Substitutions in a nanobody designed against CHCHD7

The target was human coiled-coil-helix-coiled-coil-helix domain-containing protein 7 (CHCHD7).

Target sequence: MPSVTQRLRDPDINPCLSESDASTRCLDENNYDRERCSTYFLRYKNCRRFWNSIVMQRRKNGVKPFMPTAAERDEILRAVGNMPY

Starting nanobody, numbered sequentially along the chain: EVQLVESGGGLVQPGRSLTLSCAASGFTFSSYAMGWYRQAPGKQRELVAAIYSGSTLYADSVKGRFTISRDNAKNSIYLQMNSLRPEDTALYYCAAPEYDWGTYFDYLGYDYWGQGTQVTVSS

Every structure described here, and every gain or loss of binding, was computed rather than measured.

The first trial combined p.Tyr58Met in the binder's CDR2 with p.Asp106His in CDR3. Tyr58 had grazed target Val4, while Asp106 had hydrogen-bonded to target Ser20 and Tyr44. According to the structural model, the pair decreased binding, and the starting design remained the current lead. The variant could not be placed reliably on the target. Losing the aspartate's hydrogen bonds was a plausible cause, although neither substitution was tested alone.

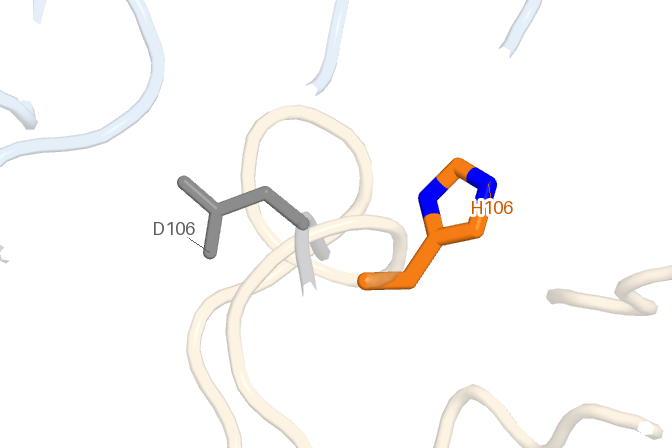
The p.Asp106His site, with the old binder laid onto the new pose, the old side chain gray and the new one orange; target residues, blue in close-ups, were too distant to draw. Only one of the repeated predictions is pictured each time, with dashes for its possible hydrogen bonds; only those that persist from model to model count as bonds in the text.

Trial 2 made p.Tyr99Ala and p.Thr103Leu in CDR3. Tyr99 had rested against target Arg49 and Asn52, and Thr103 against target Ile13. Relative to the current lead, the pair was predicted to disfavor complex formation, and it was dropped. No dependable pose emerged. Alanine could hardly cover a helix surface as an aromatic ring did, but the leucine may also have contributed.

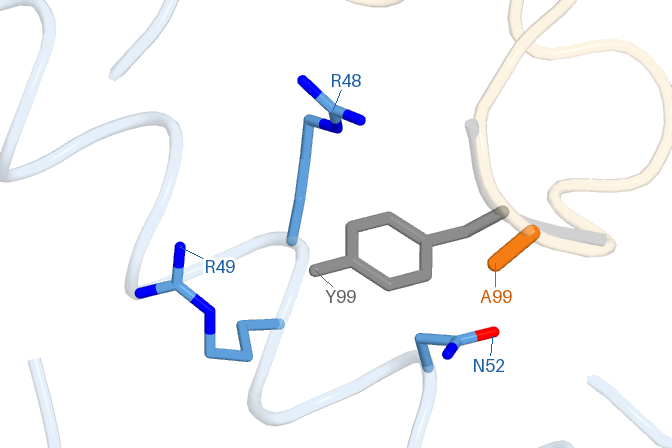
The p.Tyr99Ala site with target Arg48, Arg49 and Asn52.

Trial 3 paired p.Ala50Thr in CDR2 with p.Tyr107Glu in CDR3, at positions that had made no consistent target contact. Predicted binding improved slightly, and the variant became the current lead. Neither new residue engaged the target steadily, so the contacts did not explain the small gain.

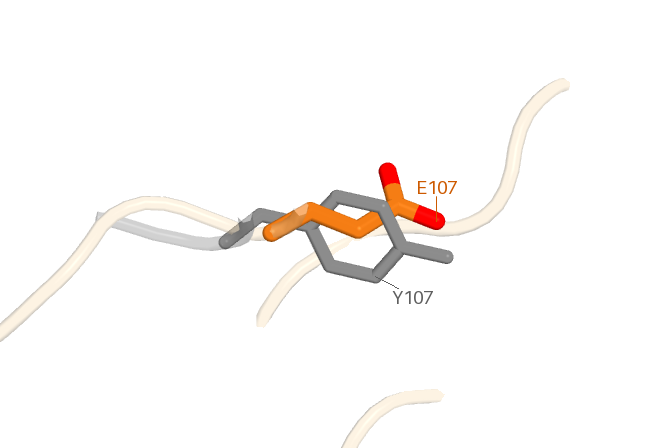
The p.Tyr107Glu site, with no target residue near enough to draw.

Trial 4 revisited those positions with p.Thr50Ala and p.Glu107Ser, replacing two residues that lacked regular target partners. According to the model, this decreased binding, so Thr50 and Glu107 stayed. The variant's placement was uncertain. Removing a negative charge may have been costly against an arginine-rich target surface.

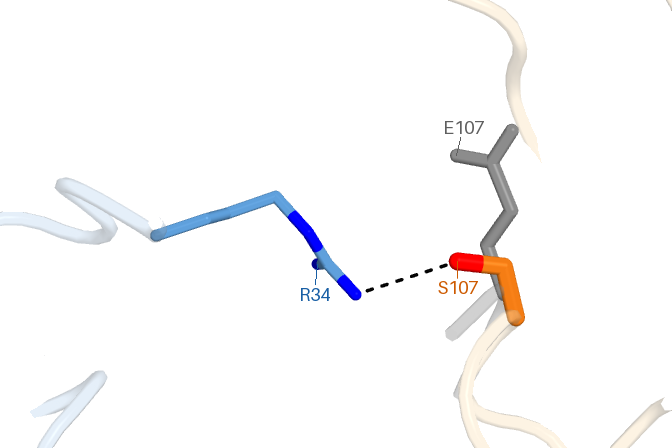
The p.Glu107Ser site with target Arg34, the old binder laid onto the new pose.

Trial 5 combined p.Thr50Ala with p.Tyr52His in CDR2, where neither old residue had held a target contact. Relative to the current lead, the pair seemed to favor complex formation in the model, and both substitutions were carried forward. The new residues made no lasting contacts themselves, but target Lys45 gained packing from binder Tyr99 and a salt bridge from binder Asp111. The benefit may therefore have arisen indirectly, through CDR3.

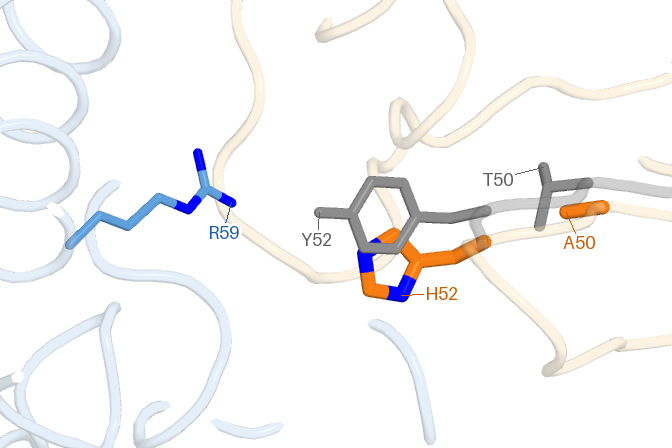
The p.Tyr52His and p.Thr50Ala sites with target Arg59.

Trial 6 made p.His52Tyr together with p.Tyr110Phe in CDR3. Neither His52 nor Tyr110 had touched the target consistently. Predicted binding worsened greatly, and the current lead was kept. With no trustworthy pose, the loss could not be traced to either the larger ring at 52 or the missing hydroxyl at 110.

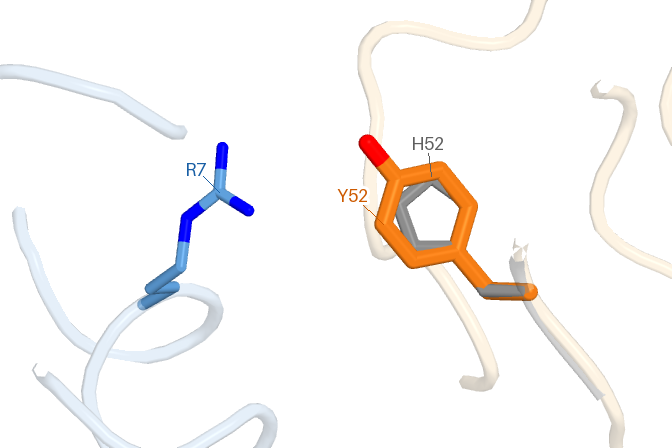
The p.His52Tyr site with target Arg7, the old binder laid onto the new pose.

Trial 7 introduced two charges, p.His52Glu and, at the base of CDR3, p.Ala96Lys. Both old residues had lacked stable target contacts. According to the structural model, the pair increased binding, and the variant became the current lead. Neither new side chain found a steady partner, but the pose shifted. Binder Trp101 gained packing against target Trp51 and Val55 and a hydrogen bond to target Asn52, while leaving target Asn14. Binder Glu98 and Tyr99 lost their contacts with target Lys45. Better seating of the indole against hydrophobic helix residues probably outweighed those losses.

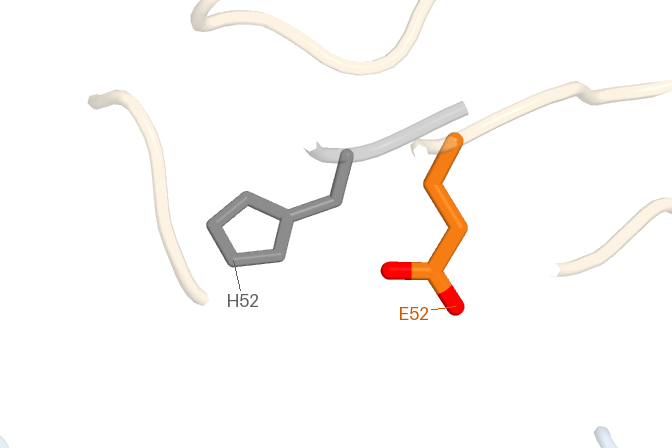
The p.His52Glu site, with no target residue close enough to show.

Trial 8 combined p.Glu52Tyr, p.Lys96Ala and p.Glu107Asp, all at positions without persistent target contacts. Relative to the current lead, the set was predicted to disfavor complex formation strongly, and it was discarded. The replacements did not engage the target either, and binder Trp101 lost its contacts with target Trp51, Asn52 and Val55. This supported an indirect role for Glu52, Lys96 or both in seating the tryptophan, though the shorter acid at 107 could also have mattered.

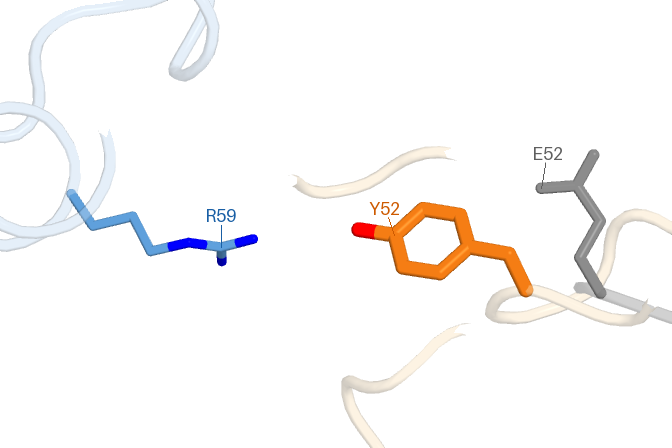
The p.Glu52Tyr site with target Arg59.

Trial 9 joined p.Glu52Tyr and p.Lys96Ala to p.Thr103Val. Of the old residues, only Thr103 had met the target, brushing its Leu8 and Asn14. Computed binding worsened, and the current lead stood. Tyr52 lay against target Ile13, while Val103 contacted target Leu8 and made a backbone hydrogen bond to target Asn14. In the binder's framework, Gln44 hydrogen-bonded to target Tyr32 and Leu47 reached target Val4 and Leu8. These additions apparently did not make up for the residues replaced.

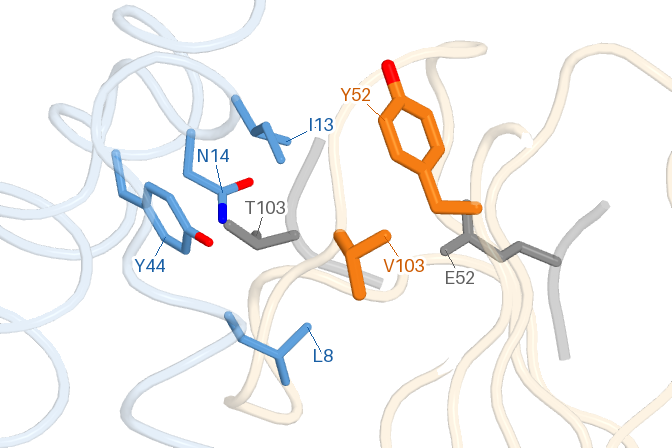
The p.Thr103Val and p.Glu52Tyr sites with target Leu8, Ile13, Asn14 and Tyr44.

Trial 10 joined p.Glu52Tyr and p.Lys96Ala to p.Tyr110Trp. None of the outgoing residues had a regular target partner. According to the model, binding decreased sharply, and the set was dropped. No pose was reliable enough to interpret. All three variants that removed Glu52 and Lys96 together had now fared worse, which suggested that the bulky tryptophan was not solely responsible.

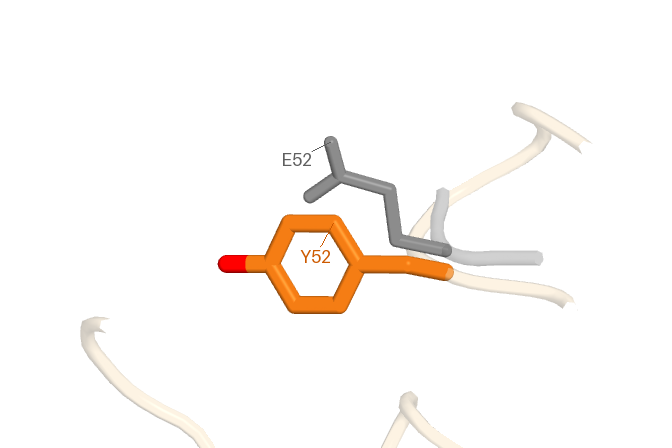
The p.Glu52Tyr site, with no target residue within drawing distance.

Trial 11 made p.Tyr110Met alone, replacing a ring that had no sustained target contact. Relative to the current lead, it was predicted to favor complex formation, and it was adopted. Met110 did not engage the target, but binder Thr103 gained a hydrogen bond to target Asn14, and binder Tyr104 settled against target Cys16 and hydrogen-bonded to its backbone. The slimmer, flexible methionine may have let CDR3 fit this target loop more closely.

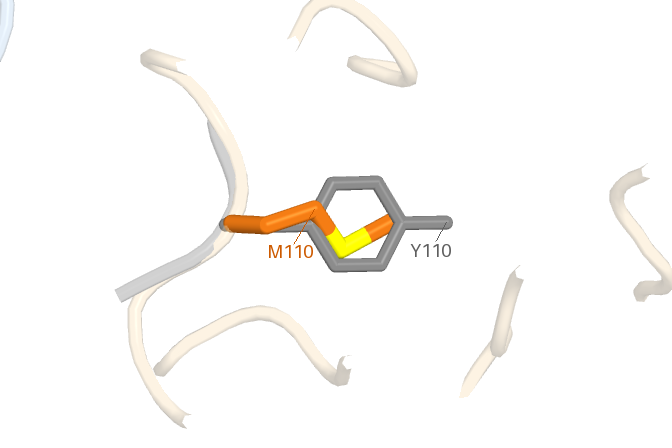
The p.Tyr110Met site, with no target residue near enough to draw.

Trial 12 changed CDR2 with p.Ala50Leu, p.Glu52Ser and p.Ser53Gly. In the current lead, Glu52 by now formed a salt bridge with target Arg7, while Ala50 and Ser53 had no steady partners. Modelled binding worsened, and the set was not kept. Leu50 only skimmed target Leu8, and Ser52 and Gly53 held no contacts. The pose shifted, costing the hydrogen bond from binder Ser55 to target Arg7 and the salt bridge from binder Asp100 to target Arg59. New packing by binder Leu47 and Leu57 seemed a poor exchange for the lost charge pairs.

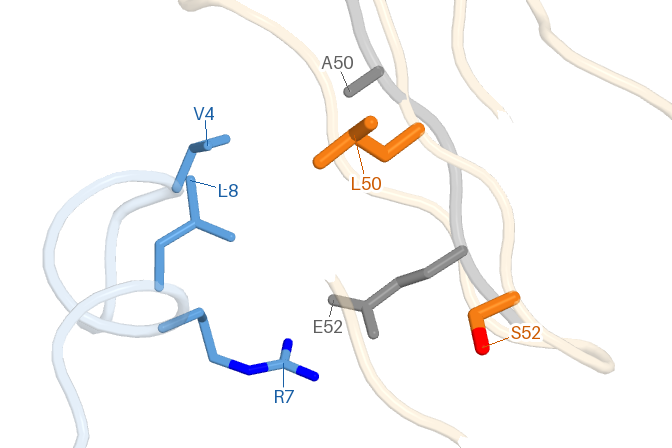
The p.Glu52Ser and p.Ala50Leu sites with target Val4, Arg7 and Leu8.

Trial 13 combined p.Ala50Leu and p.Glu52Ser with p.Tyr104Trp. Ala50 had no target partner, Glu52 had paired with target Arg7, and Tyr104 had nestled among target Asn14, Cys16, Tyr44 and Arg48. According to the structural model, binding decreased greatly, and the current lead remained. Leu50 and Ser52 made no stable contacts. Trp104 reached target Ser20 but lost target Arg48 and the hydrogen bond to the Cys16 backbone. Binder Thr103 also lost its hydrogen bonds to target Asn14, and binder Trp101 left target Trp51. The larger ring probably disturbed a site suited to tyrosine, compounding the missing salt bridge.

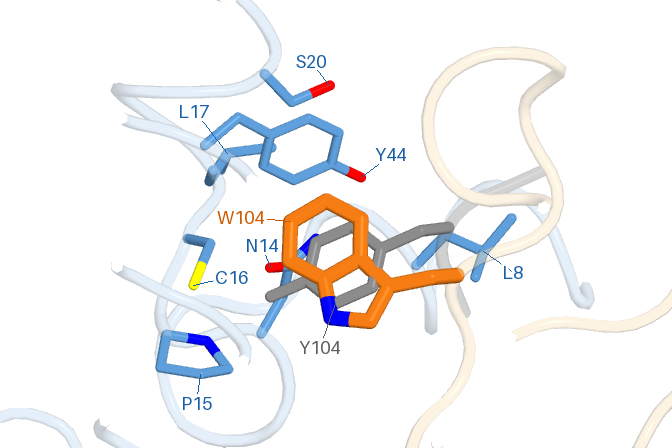
The p.Tyr104Trp site with target Leu8, Asn14, Pro15, Cys16, Leu17, Ser20 and Tyr44.

Trial 14 made p.Ala33Tyr in CDR1 with p.Ala50Met and p.Glu52Ser. Only Glu52 had held a contact, its salt bridge to target Arg7. Relative to the current lead, the set seemed to disfavor complex formation strongly in the model, and it was rejected. None of the new residues engaged the target consistently. In a shifted pose, binder Glu98 paired with target Lys45, but binder Ser55, Asp100 and Trp101 lost interactions with target Arg7, Arg59 and Arg48, respectively. Either the lost charge or the added bulk could have displaced the binder.

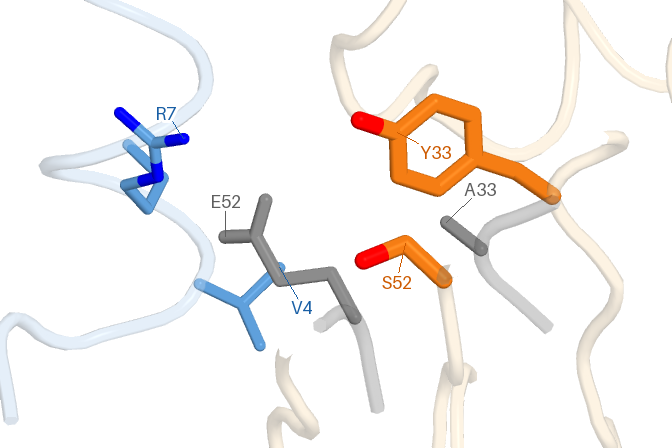
The p.Glu52Ser and p.Ala33Tyr sites with target Val4 and Arg7.

Trial 15 made p.Gly102Ala alone in CDR3, where the glycine had lightly touched target Ile13 and Asn14. Predicted binding improved, and the variant became the current lead. Ala102 had no steady target contact, and binder Thr103 lost its backbone hydrogen bond to target Asn14, so the contacts did not account for the gain. Alanine restricts a backbone more than glycine does and may have steadied the loop beside Trp101.

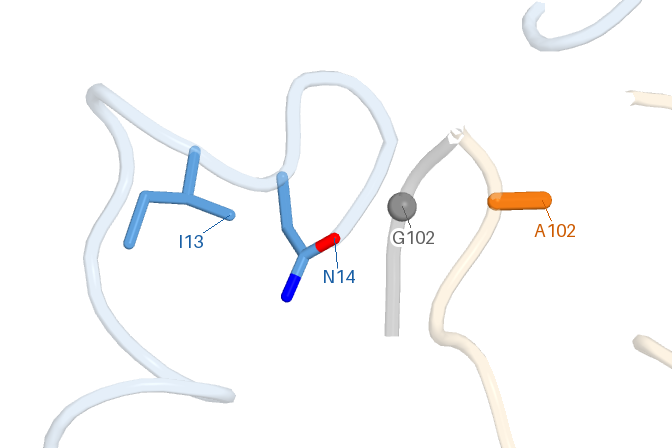
The p.Gly102Ala site with target Ile13 and Asn14.

Trial 16 paired p.Thr56Leu in CDR2 with p.Thr103Phe. Thr56 had grazed target Val4, and Thr103 had hydrogen-bonded to target Asn14. According to the model, the pair decreased binding, and both threonines stayed. Leu56 still only grazed Val4, while Phe103 lay against target Arg7, Ile13 and Asn14 without the hydrogen bond. Binder Ser55 lost its bond to target Arg7, and binder Asp106 and Leu108 lost packing against target Tyr44 and Ser23, respectively. Accommodating the ring may have loosened the fit elsewhere.

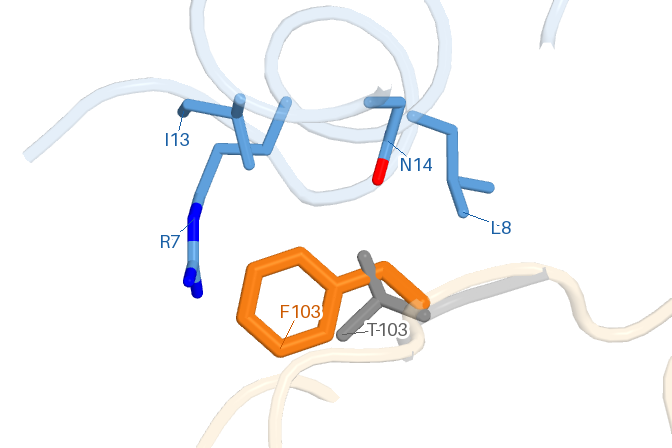
The p.Thr103Phe site with target Arg7, Leu8, Ile13 and Asn14.

Trial 17 made p.Asp106Ile and p.Gly109Arg in CDR3. Asp106 had hydrogen-bonded to target Ser20 and Tyr44 and leaned on the latter, while Gly109 had brushed target Tyr44 and Arg48. Relative to the current lead, the pair was predicted to disfavor complex formation strongly, and it was dropped. The complex could not be modelled with confidence. Isoleucine could not supply the aspartate's hydrogen bonds, and an arginine near target Arg48 may have added crowding and repulsion.

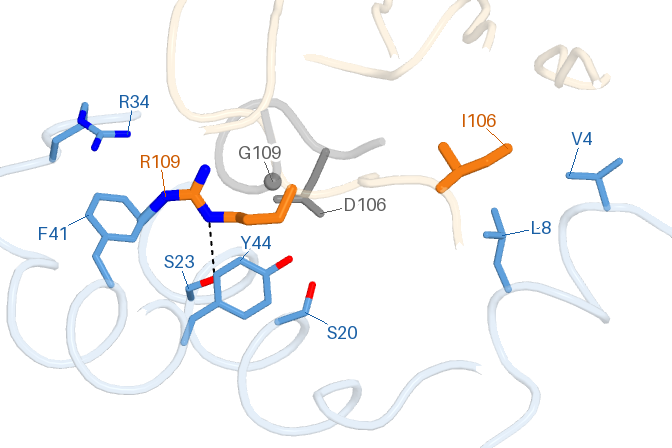
The p.Gly109Arg and p.Asp106Ile sites with target Val4, Leu8, Ser20, Ser23, Arg34, Phe41 and Tyr44.

Trial 18 combined p.Ala50Met, p.Glu52Ser and p.Ala102Gly. Glu52 had paired with target Arg7, and neither alanine had a regular contact. Computed binding worsened greatly, and the current lead was retained. Met50 and Gly102 made only glancing contacts with target Leu8 and Arg59, respectively, and Ser52 held none. As the pose shifted, binder Leu57 gained packing against target Arg7 and Leu8, but binder Ser55 lost its bond to that arginine, and binder Trp101 lost target Trp51 and its bond to target Asn52. The missing salt bridge was again a likely contributor, perhaps alongside a looser CDR3.

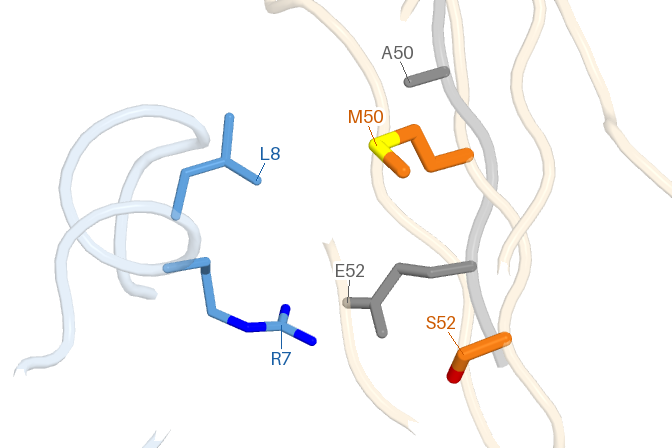
The p.Glu52Ser and p.Ala50Met sites with target Arg7 and Leu8.

The best design overall came from trial 15 and carried p.Tyr52Glu, p.Ala96Lys, p.Gly102Ala, p.Tyr107Glu and p.Tyr110Met. It was predicted to bind far better than the starting nanobody, with a confidently modelled interface.

Final sequence: EVQLVESGGGLVQPGRSLTLSCAASGFTFSSYAMGWYRQAPGKQRELVAAIESGSTLYADSVKGRFTISRDNAKNSIYLQMNSLRPEDTALYYCAKPEYDWATYFDELGMDYWGQGTQVTVSS

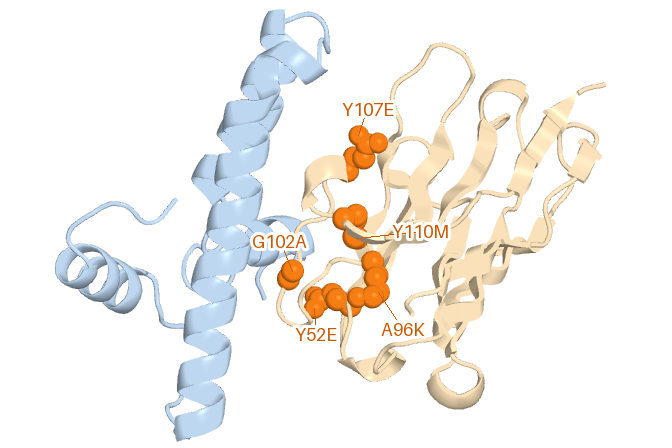
The whole final complex, with the target pale blue, the binder pale orange and the side chains that differ from the start as orange spheres.

The predictions favored an interface carried mainly by CDR3, with aromatic residues at its center. Binder Trp101 lay among target Pro15, Arg48, Trp51, Asn52, Val55 and Met67, and binder Tyr99 covered target Arg48, Arg49 and Asn52. The target loop suited hydrogen-bonding side chains, with binder Thr103 at its Asn14 and binder Tyr104 at its Cys16 backbone. Binder Phe105 added hydrophobic packing against target Leu8, as did binder Leu108 against target Phe41 and Tyr44.

Around that core, the predictions favored acids. Binder Glu52, Asp100, Glu107 and Asp111 paired with target Arg7, Arg59, Arg34 and Arg48, respectively, and binder Asp106 hydrogen-bonded to target Ser20 and Tyr44. They also favored methionine at binder position 110 and alanine at 102, the only substitutions tested singly, which probably shaped the loop since neither held a target contact.

The predictions disfavored binders that gave up Glu52, Tyr99 or Asp106, or that placed bulky residues at 33 or 50, hydrophobic residues at 103, tryptophan at 104 or arginine at 109. Each of these came with other substitutions, so its individual cost remained uncertain. On the whole, the modelled target favored a well-seated Trp101 and intact salt bridges and hydrogen bonds over extra hydrophobic contact gained at their expense.